Side chain choices in an antibody Fv against a spore coat protein

The starting design was an antibody Fv modelled against a helical face of the spore coat protein from a Syntrophomonadaceae bacterium.

Target sequence: MRKLSQNEVLALNSLLRMEVNGLAISKAVVRAVGDDKLKEMTEAGISTTESRIQGMQQFLAENQIVSGGIQ

Starting design: VH: EVQLVESGGGLVKPGGSLRLSCAASGFTISYYKMHWVRQTPEKRLEWVATILAPEGNTYFPDSVKGRFTISRDNAKNSLYLQMNSLRAEDTAVYYCARRPSAYDDDYGFALGVWGQGTTVTVSS VL: DIVMTQTPLSLSVTPGQPASISCKSSQRLVLVDGKNQLNWYLQKPGQSPQLLIYYASNRVSGVPDRFSGSGSGTDFTLKISRVEAEDVGVYYCMQSFGISPTFGGGTKVEIK

Modelled complex:
């Protein structure tokens, strides 16, 4: 489970960067929107994206710890 | 205004069960990932449950996994924590929590909206 | 789990004097965008925790500028340049790097 190839680690890092960029855009959009309903919908999307980012970060950290042999 | 209000705490014997409620107002609870965080008598803060939005996947630390469940009722705009097989070490003030709204500022992944807490005491 | 080690456990501070609280994580908390996923909270007596600092160094609006956060990677510090009576309470660091947030053990700040 914690045995990811270098290509798999690079792919996850690339996906993570895309998600982080998308989150930044969504946060900029929510601050620019005047409509209360659209703000709330955008907040929901932000929550989903944050969960994916935190999940990917935790997965990468767990594999870096295992592959690094950290005690 | 955005508000969370916990209830349902009380005194319960070891091995007992208790259900906590968190009523949300000023936002739609199903749009936010929600958390329960507890504060022990020693003033340690411990995360105890997360429910994701909108899918509803749940996460728990090993200390409560299998004993606690988290759910929400979207019609009542409320979050619940069902606690079973309670132990003395579960004695704590229980808070529900959510991230701050992003339309005010980018607060990252911080927890910024907390309820007042509800006290659970597990004692003979 | 990411272990957060917070020191000291308590501080007794003369009013107007500085205070410094250290938080160390068992792993790096920096995201690919360069932002540290480290937050500071104050719990005043009888209140819920309140967010003071996010991204390691950013103050929440309304938090006095005598509070400052610094550090990156695994080592973080909260400083209060001049402690006032309203600053009394327990301070916590929290990592928000993963789905499972974890907190430091807390630092009780008191006025002597």

Every structure and binding outcome here came from computation, not from experiment. Binder residues carry the label HC or LC for the heavy or light chain, and unlabelled residues belong to the target. Numbering runs sequentially along each chain and follows no antibody scheme.

In the starting model, CDR-H1 and CDR-H2 lay along the target from E40 to Q54. CDR-H3 supplied salt bridges, from HC R99 to E43 and E50 and from HC D106 to K27, while HC Y103 and HC F109 rested their rings on the helices. CDR-L1 covered a largely nonpolar patch around L16, V20 and I53, and CDR-L3 met the glutamines Q54, Q57 and Q58, mostly through its backbone. Each mutant was made from and compared with the best design so far, called the reference.

The first mutant, F to L at LC position 97, was a predicted improvement on the starting design. In CDR-L3, the phenylalanine had leaned on Q57 and hydrogen bonded to it through the backbone. Leucine kept only the packing, and across the interface HC R99 lost its hydrogen bonds to S47 and the E43 backbone. These contacts did not explain the gain, although they suggested that Q57 needed no aromatic partner here. This mutant became the reference.

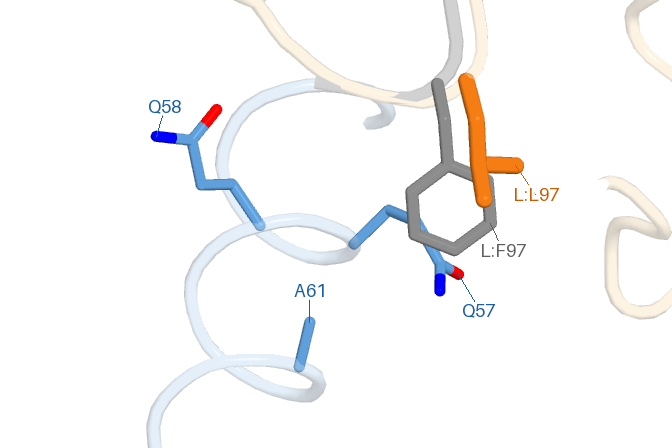
F to L at LC position 97, with the old side chain in gray, the new one in orange, and target Q57, Q58 and A61 in blue. The close-ups each come from a single predicted structure, whose polar contacts are dashed; a bond that most other predictions lack is treated as absent in the text.

The verdict on Y to L at HC position 32 was reduced predicted binding. In this comparison, neither residue held a steady contact with the target from this CDR-H1 site. HC Y31 even gained a hydrogen bond to E40, so the contacts left the loss unexplained. Tyrosine stayed.

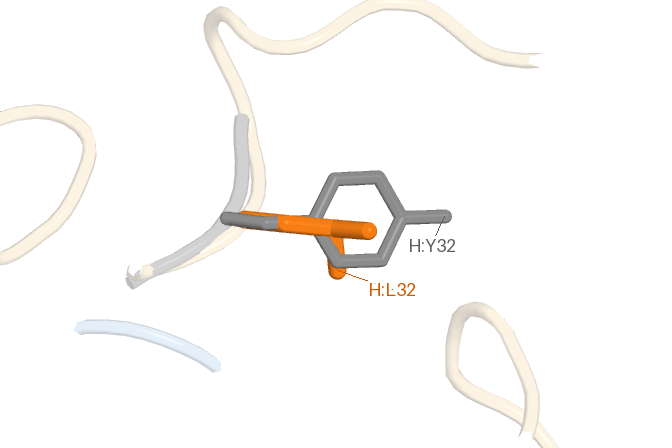
Y to L at HC position 32, with the old binder laid onto the new pose and no target residue near enough to draw.

The substitution G to Y at LC position 98 gave a gain in predicted affinity. Glycine had offered a backbone hydrogen bond to Q54. Tyrosine gave that up but lay against Q57, Q58 and A61, while its neighbour LC I99 reached S51. A broad ring can cover glutamine side chains and a small alanine together, and that added coverage probably outweighed the lost bond. The substitution was carried forward alongside LC L97.

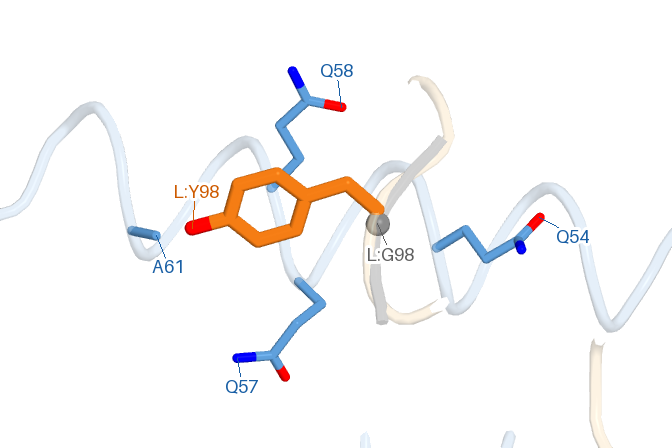
G to Y at LC position 98, with target Q54, Q57, Q58 and A61.

With D to K at HC position 106, the model showed a large regression from the reference. The CDR-H3 aspartate had rested against K27 and formed a salt bridge with it. Lysine found no lasting partner, and the salt bridge from HC R99 to E43 disappeared too. The likely cause was that an attraction had been replaced by a positive charge facing another positive charge. Aspartate was retained.

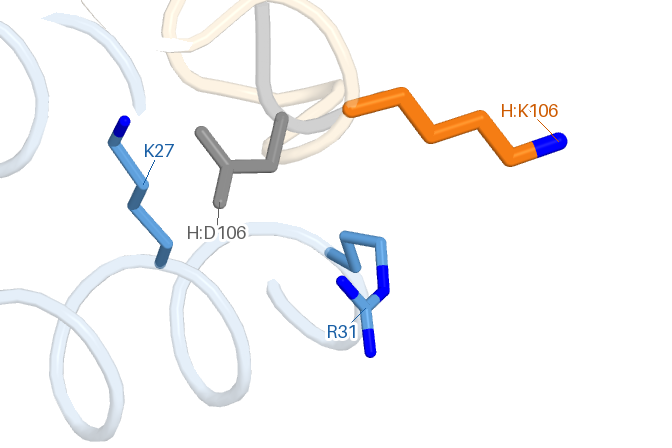
D to K at HC position 106, with target K27 and R31.

For L to T at LC position 97, the computed verdict was essentially unchanged binding. Threonine sat against Q57 as leucine had. Taken with the earlier phenylalanine result, this suggested that a modest side chain sufficed and need not be wholly nonpolar. The reference kept leucine.

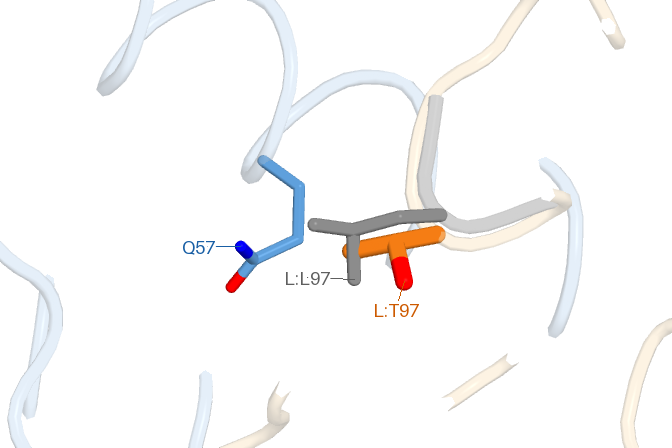
L to T at LC position 97, with target Q57.

Changing Y to N at LC position 98 brought a loss of predicted affinity. Asparagine still touched Q57 and Q58 but fell short of A61, and LC I99 lost its contact with S51 and its backbone hydrogen bond to Q58. The reach of tyrosine, which both glycine and asparagine lack, seemed to be what this site rewarded, and it remained in place.

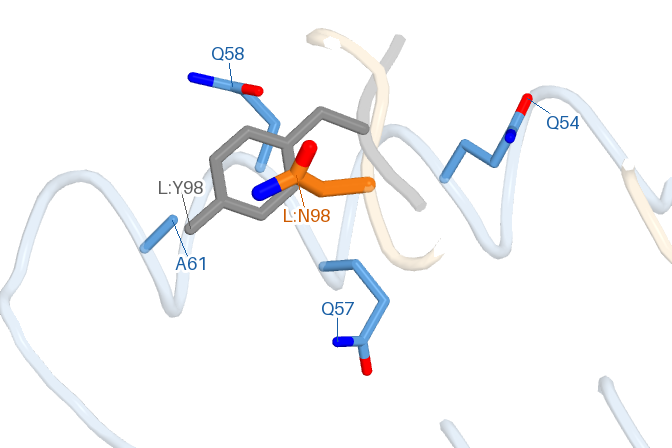
Y to N at LC position 98, with target Q54, Q57, Q58 and A61.

The mutant with G to H at HC position 108 was predicted to fall behind the reference. The backbone of this CDR-H3 glycine had hydrogen bonded to K27. Histidine lost that bond and only grazed E50, while HC D106 stopped packing against K27. Glycine allows backbone shapes that other residues adopt poorly, which may have helped the loop approach the target lysine. The substitution was dropped.

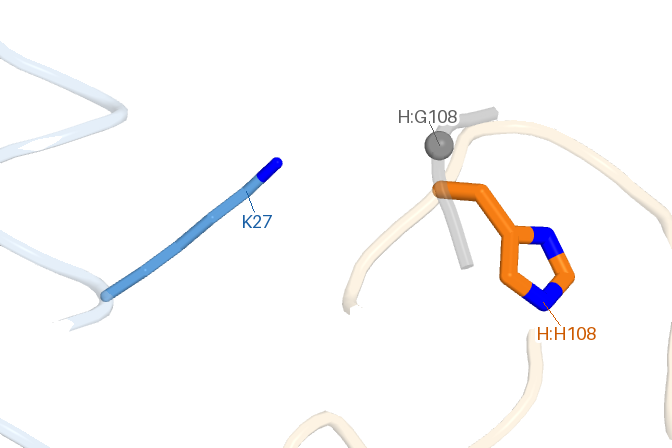
G to H at HC position 108, with target K27.

The verdict on Y to N at HC position 32 was about the same predicted binding. In the current reference the tyrosine lay against E43, whereas asparagine just brushed S47. Losing the ring carried no clear cost this time, and the contacts did not show why asparagine was tolerated when leucine had not been. The reference stood.

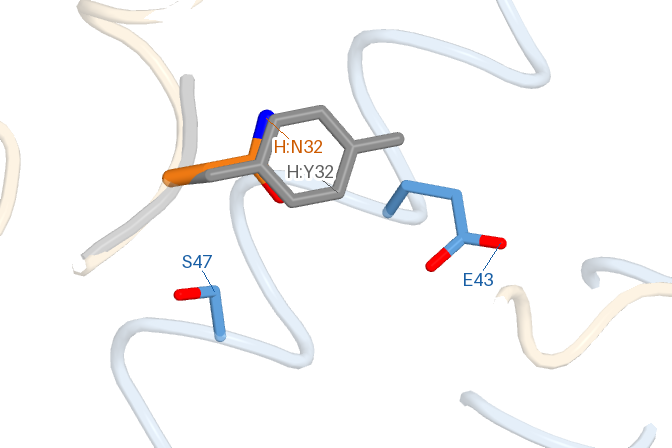
Y to N at HC position 32, with target E43 and S47.

Substituting S to W at LC position 100 left predicted affinity roughly level. The CDR-L3 serine had hydrogen bonded to Q58, and tryptophan packed against that same residue instead. One kind of contact apparently paid for the other, with the large ring reaching no further target residue. Serine was kept.

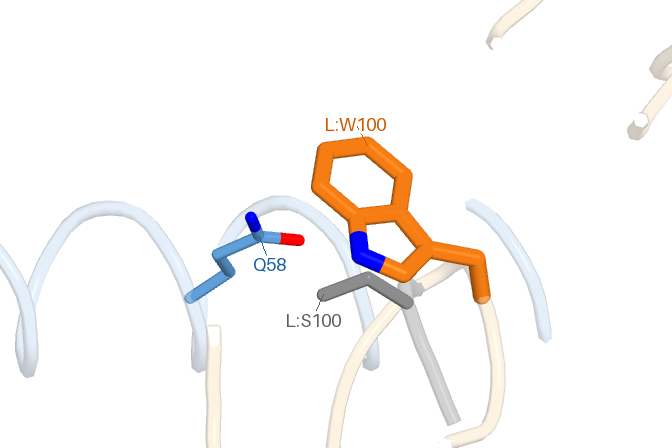
S to W at LC position 100, with target Q58.

Y to P at HC position 103 was a computed step down from the reference. The tyrosine had stretched from CDR-H3 across V30, K39 and E43, but proline made only glancing contact with R31. HC A102 also lost its backbone hydrogen bond to E43. Proline is short and constrains the backbone, so it probably both removed packing surface and disturbed its neighbour. It was not carried forward.

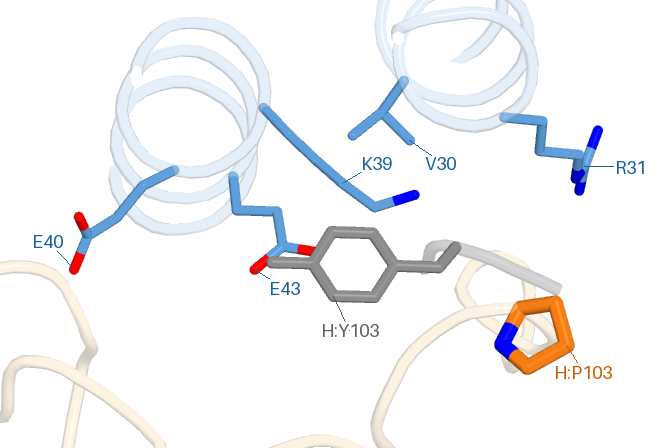
Y to P at HC position 103, with target V30, R31, K39, E40 and E43.

For L to H at LC position 31, the verdict was sharply reduced predicted binding. The CDR-L1 leucine had nestled against V20 and I53, bridging nonpolar side chains from separate stretches of the target. Histidine touched V20 and Q57 but left I53, and HC R99 and LC I99 lost packing as well. A flat, polar ring was probably a poor match for this greasy patch. Leucine stayed.

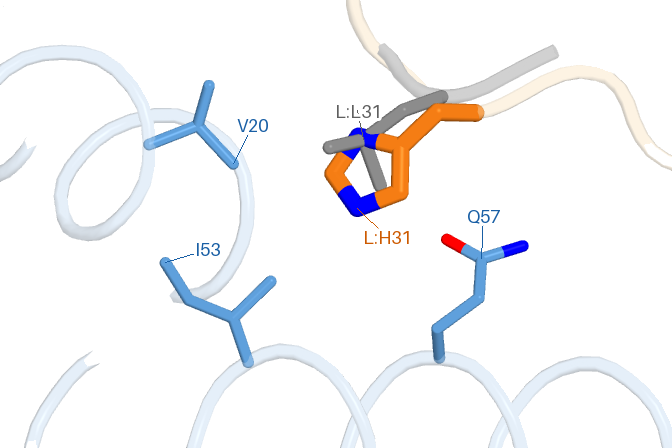
L to H at LC position 31, with target V20, I53 and Q57.

The substitution F to V at HC position 109 came out near parity in predicted affinity. The CDR-H3 phenylalanine had touched L23, E50, I53 and Q54, of which valine kept E50 and Q54. Meanwhile HC Y31 reached M41, HC Y32 reached E40, and HC K33 hydrogen bonded to S51. Those shifts may have offset the loss, a reminder that a well-connected residue can still be replaceable. The reference retained phenylalanine.

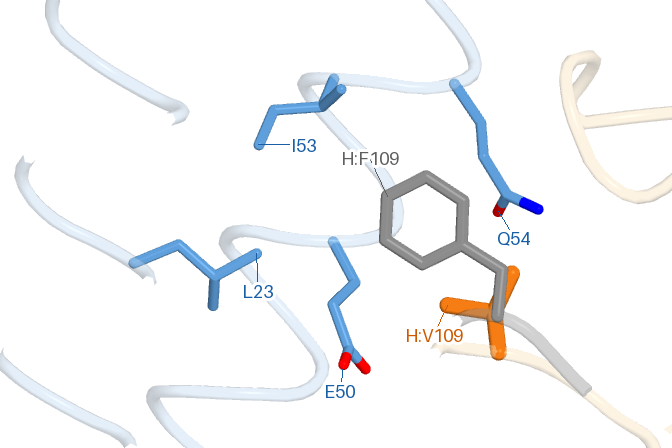
F to V at HC position 109, with target L23, E50, I53 and Q54.

R to M at HC position 99 was modelled as an improvement on the reference. The CDR-H3 arginine had formed a salt bridge with E43, hydrogen bonded to its backbone and touched I46. Methionine instead lay against E43 and S47, and other residues gathered around E43: HC R98 formed a salt bridge, HC Y32 added a hydrogen bond and HC A102 packed against it. A flexible, neutral side chain plausibly filled the space while letting its neighbours satisfy the glutamate. This mutant, which also held both accepted LC substitutions, became the reference.

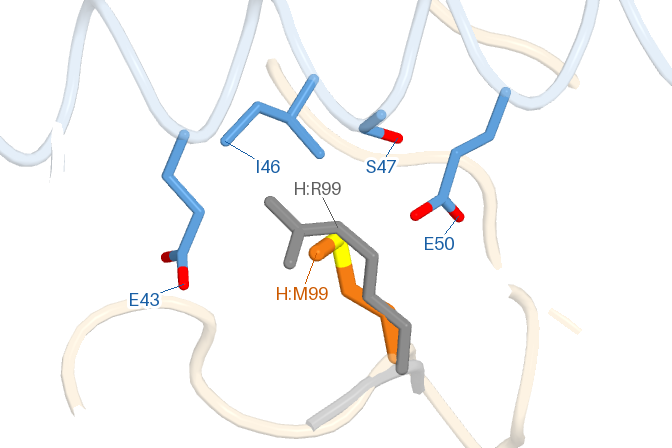
R to M at HC position 99, with target E43, I46, S47 and E50.

The verdict on K to Y at HC position 33 was greatly reduced predicted binding. The CDR-H1 lysine had hydrogen bonded to Q54 through its side chain and to S47 through its backbone. The mutant could not be placed reliably on the target, so its contacts could not be read. A rigid ring may not have fitted where the slender lysine lay, but that remained a guess. Lysine was kept.

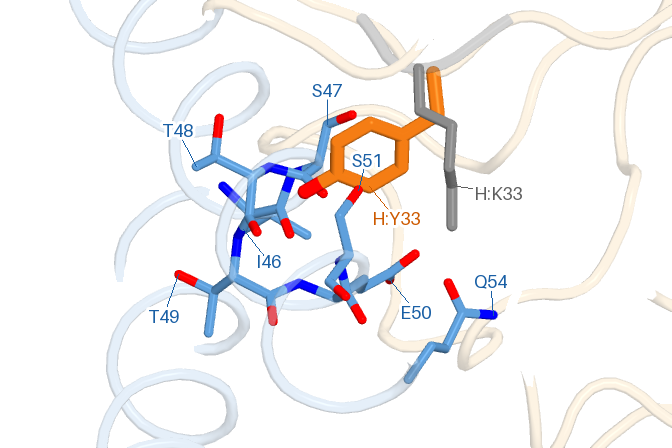
K to Y at HC position 33, with the mutant laid onto the earlier design's pose beside target I46 through S51 and Q54.

Changing K to N at HC position 33 produced a loss in predicted affinity. Asparagine rested on S47 and hydrogen bonded to its backbone but did not reach Q54. Although new hydrogen bonds appeared elsewhere, the salt bridge from HC R98 to E43 went, as did backbone bonds from HC T28 to E40 and HC A53 to T48. Both replacements pointed to a preference for lysine's combination of length, flexibility and a charged tip, and the reference stood.

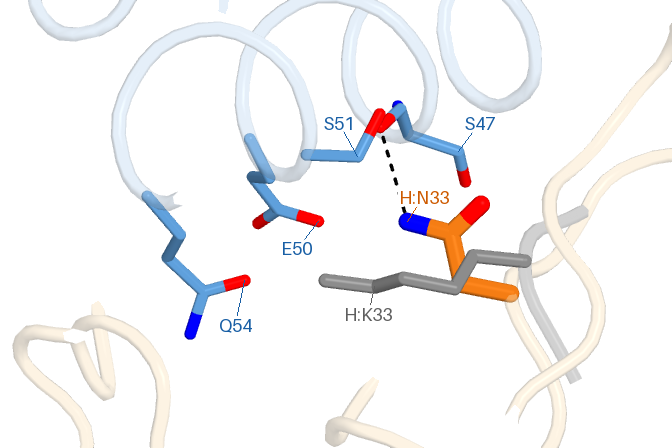
K to N at HC position 33, with target S47, E50, S51 and Q54.

The mutant with S to G at LC position 96 showed no clear predicted change from the reference. Both residues hydrogen bonded to Q54 through the CDR-L3 backbone, and no other contact shifted. The serine side chain therefore seemed to contribute little, though it stayed in the design.

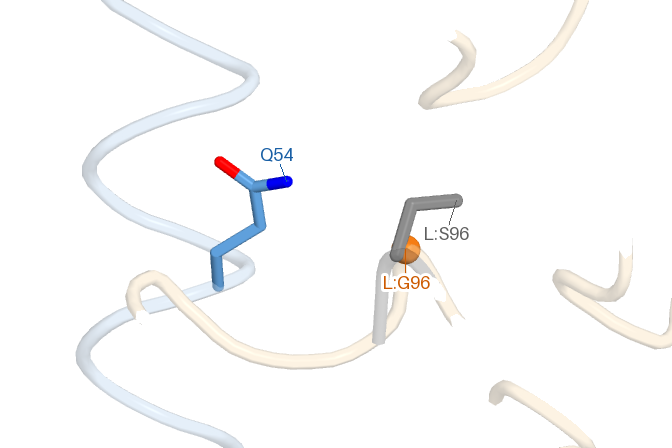
S to G at LC position 96, with target Q54.

For G to N at HC position 108, the computed verdict was weaker binding. Like histidine, asparagine gave up the backbone hydrogen bond to K27 and scarcely met E50. HC Y107 picked up contacts with K27 and V30, but HC Y103 lost V30, and HC M99 and HC A102 stopped packing against E43. Adding a side chain here appeared to rearrange the loop unfavorably, and glycine remained.

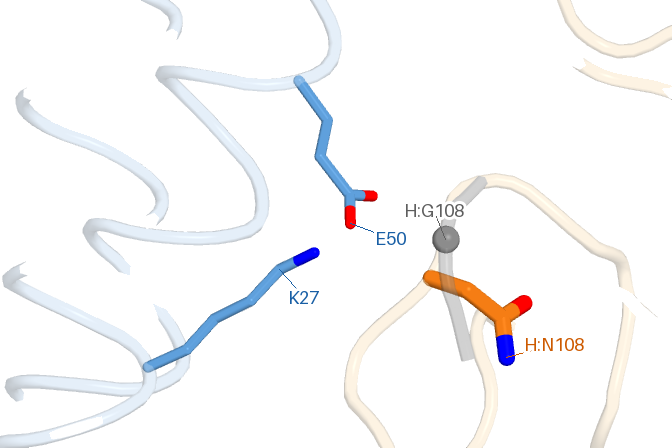
G to N at HC position 108, with target K27 and E50.

The substitution Y to T at HC position 32 lowered predicted affinity. By now the tyrosine both lay against E43 and hydrogen bonded to it, while threonine held no stable contact. HC M99 moved from E43 and S47 to E50, and HC A102 lost its backbone bond to E43. Disruption around that glutamate may have mattered in this reference, although the earlier tolerance of asparagine argued against a strict need for tyrosine. Threonine was not adopted.

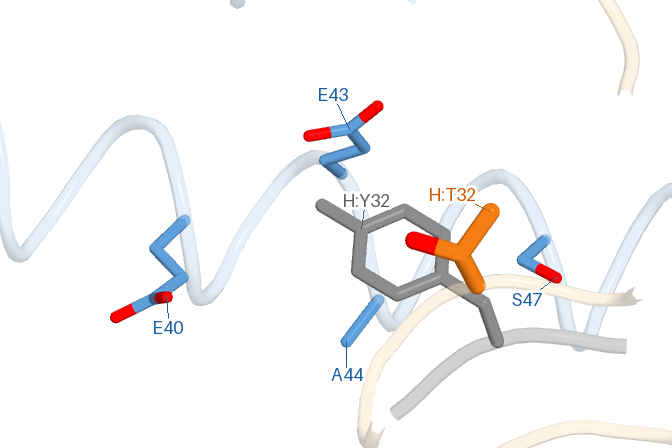
Y to T at HC position 32, with target E40, E43, A44 and S47.

The best design overall combined F to L at LC position 97, G to Y at LC position 98 and R to M at HC position 99. Its predicted binding was far better than that of the starting design, and its interface was modelled with confidence.

Final design: VH: EVQLVESGGGLVKPGGSLRLSCAASGFTISYYKMHWVRQTPEKRLEWVATILAPEGNTYFPDSVKGRFTISRDNAKNSLYLQMNSLRAEDTAVYYCARMPSAYDDDYGFALGVWGQGTTVTVSS VL: DIVMTQTPLSLSVTPGQPASISCKSSQRLVLVDGKNQLNWYLQKPGQSPQLLIYYASNRVSGVPDRFSGSGSGTDFTLKISRVEAEDVGVYYCMQSLYISPTFGGGTKVEIK

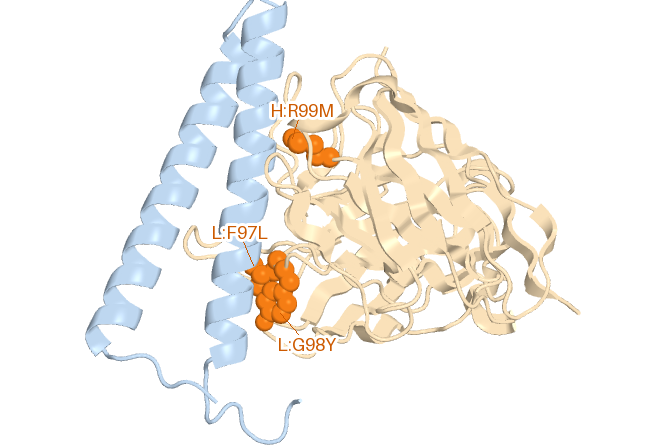
The whole final complex, with the target in pale blue, the binder in pale orange and the side chains that differ from the start as orange spheres.

For this target, the predictions most strongly favored an acidic side chain at HC position 106 facing K27, an aliphatic one at LC position 31 against V20 and I53, and a long, flexible lysine at HC position 33 reaching Q54. They also favored broad aromatic rings at LC position 98, over Q57, Q58 and A61, and at HC position 103, over V30, K39 and E43. Within CDR-H3 they preferred glycine at HC position 108 and neutral methionine at HC position 99, with HC R98 and HC Y32 supplying polar partners for E43. Leucine or threonine served at LC position 97, and there was latitude at LC positions 96 and 100 and HC position 109.

The changes to avoid, by the same predictions, were above all a positive charge facing K27, a polar ring on the V20 and I53 patch, and a bulky ring at HC position 33. Smaller but clear predicted costs came with asparagine at HC position 33 or LC position 98, proline at HC position 103, leucine or threonine at HC position 32, and either side chain tried in place of HC G108.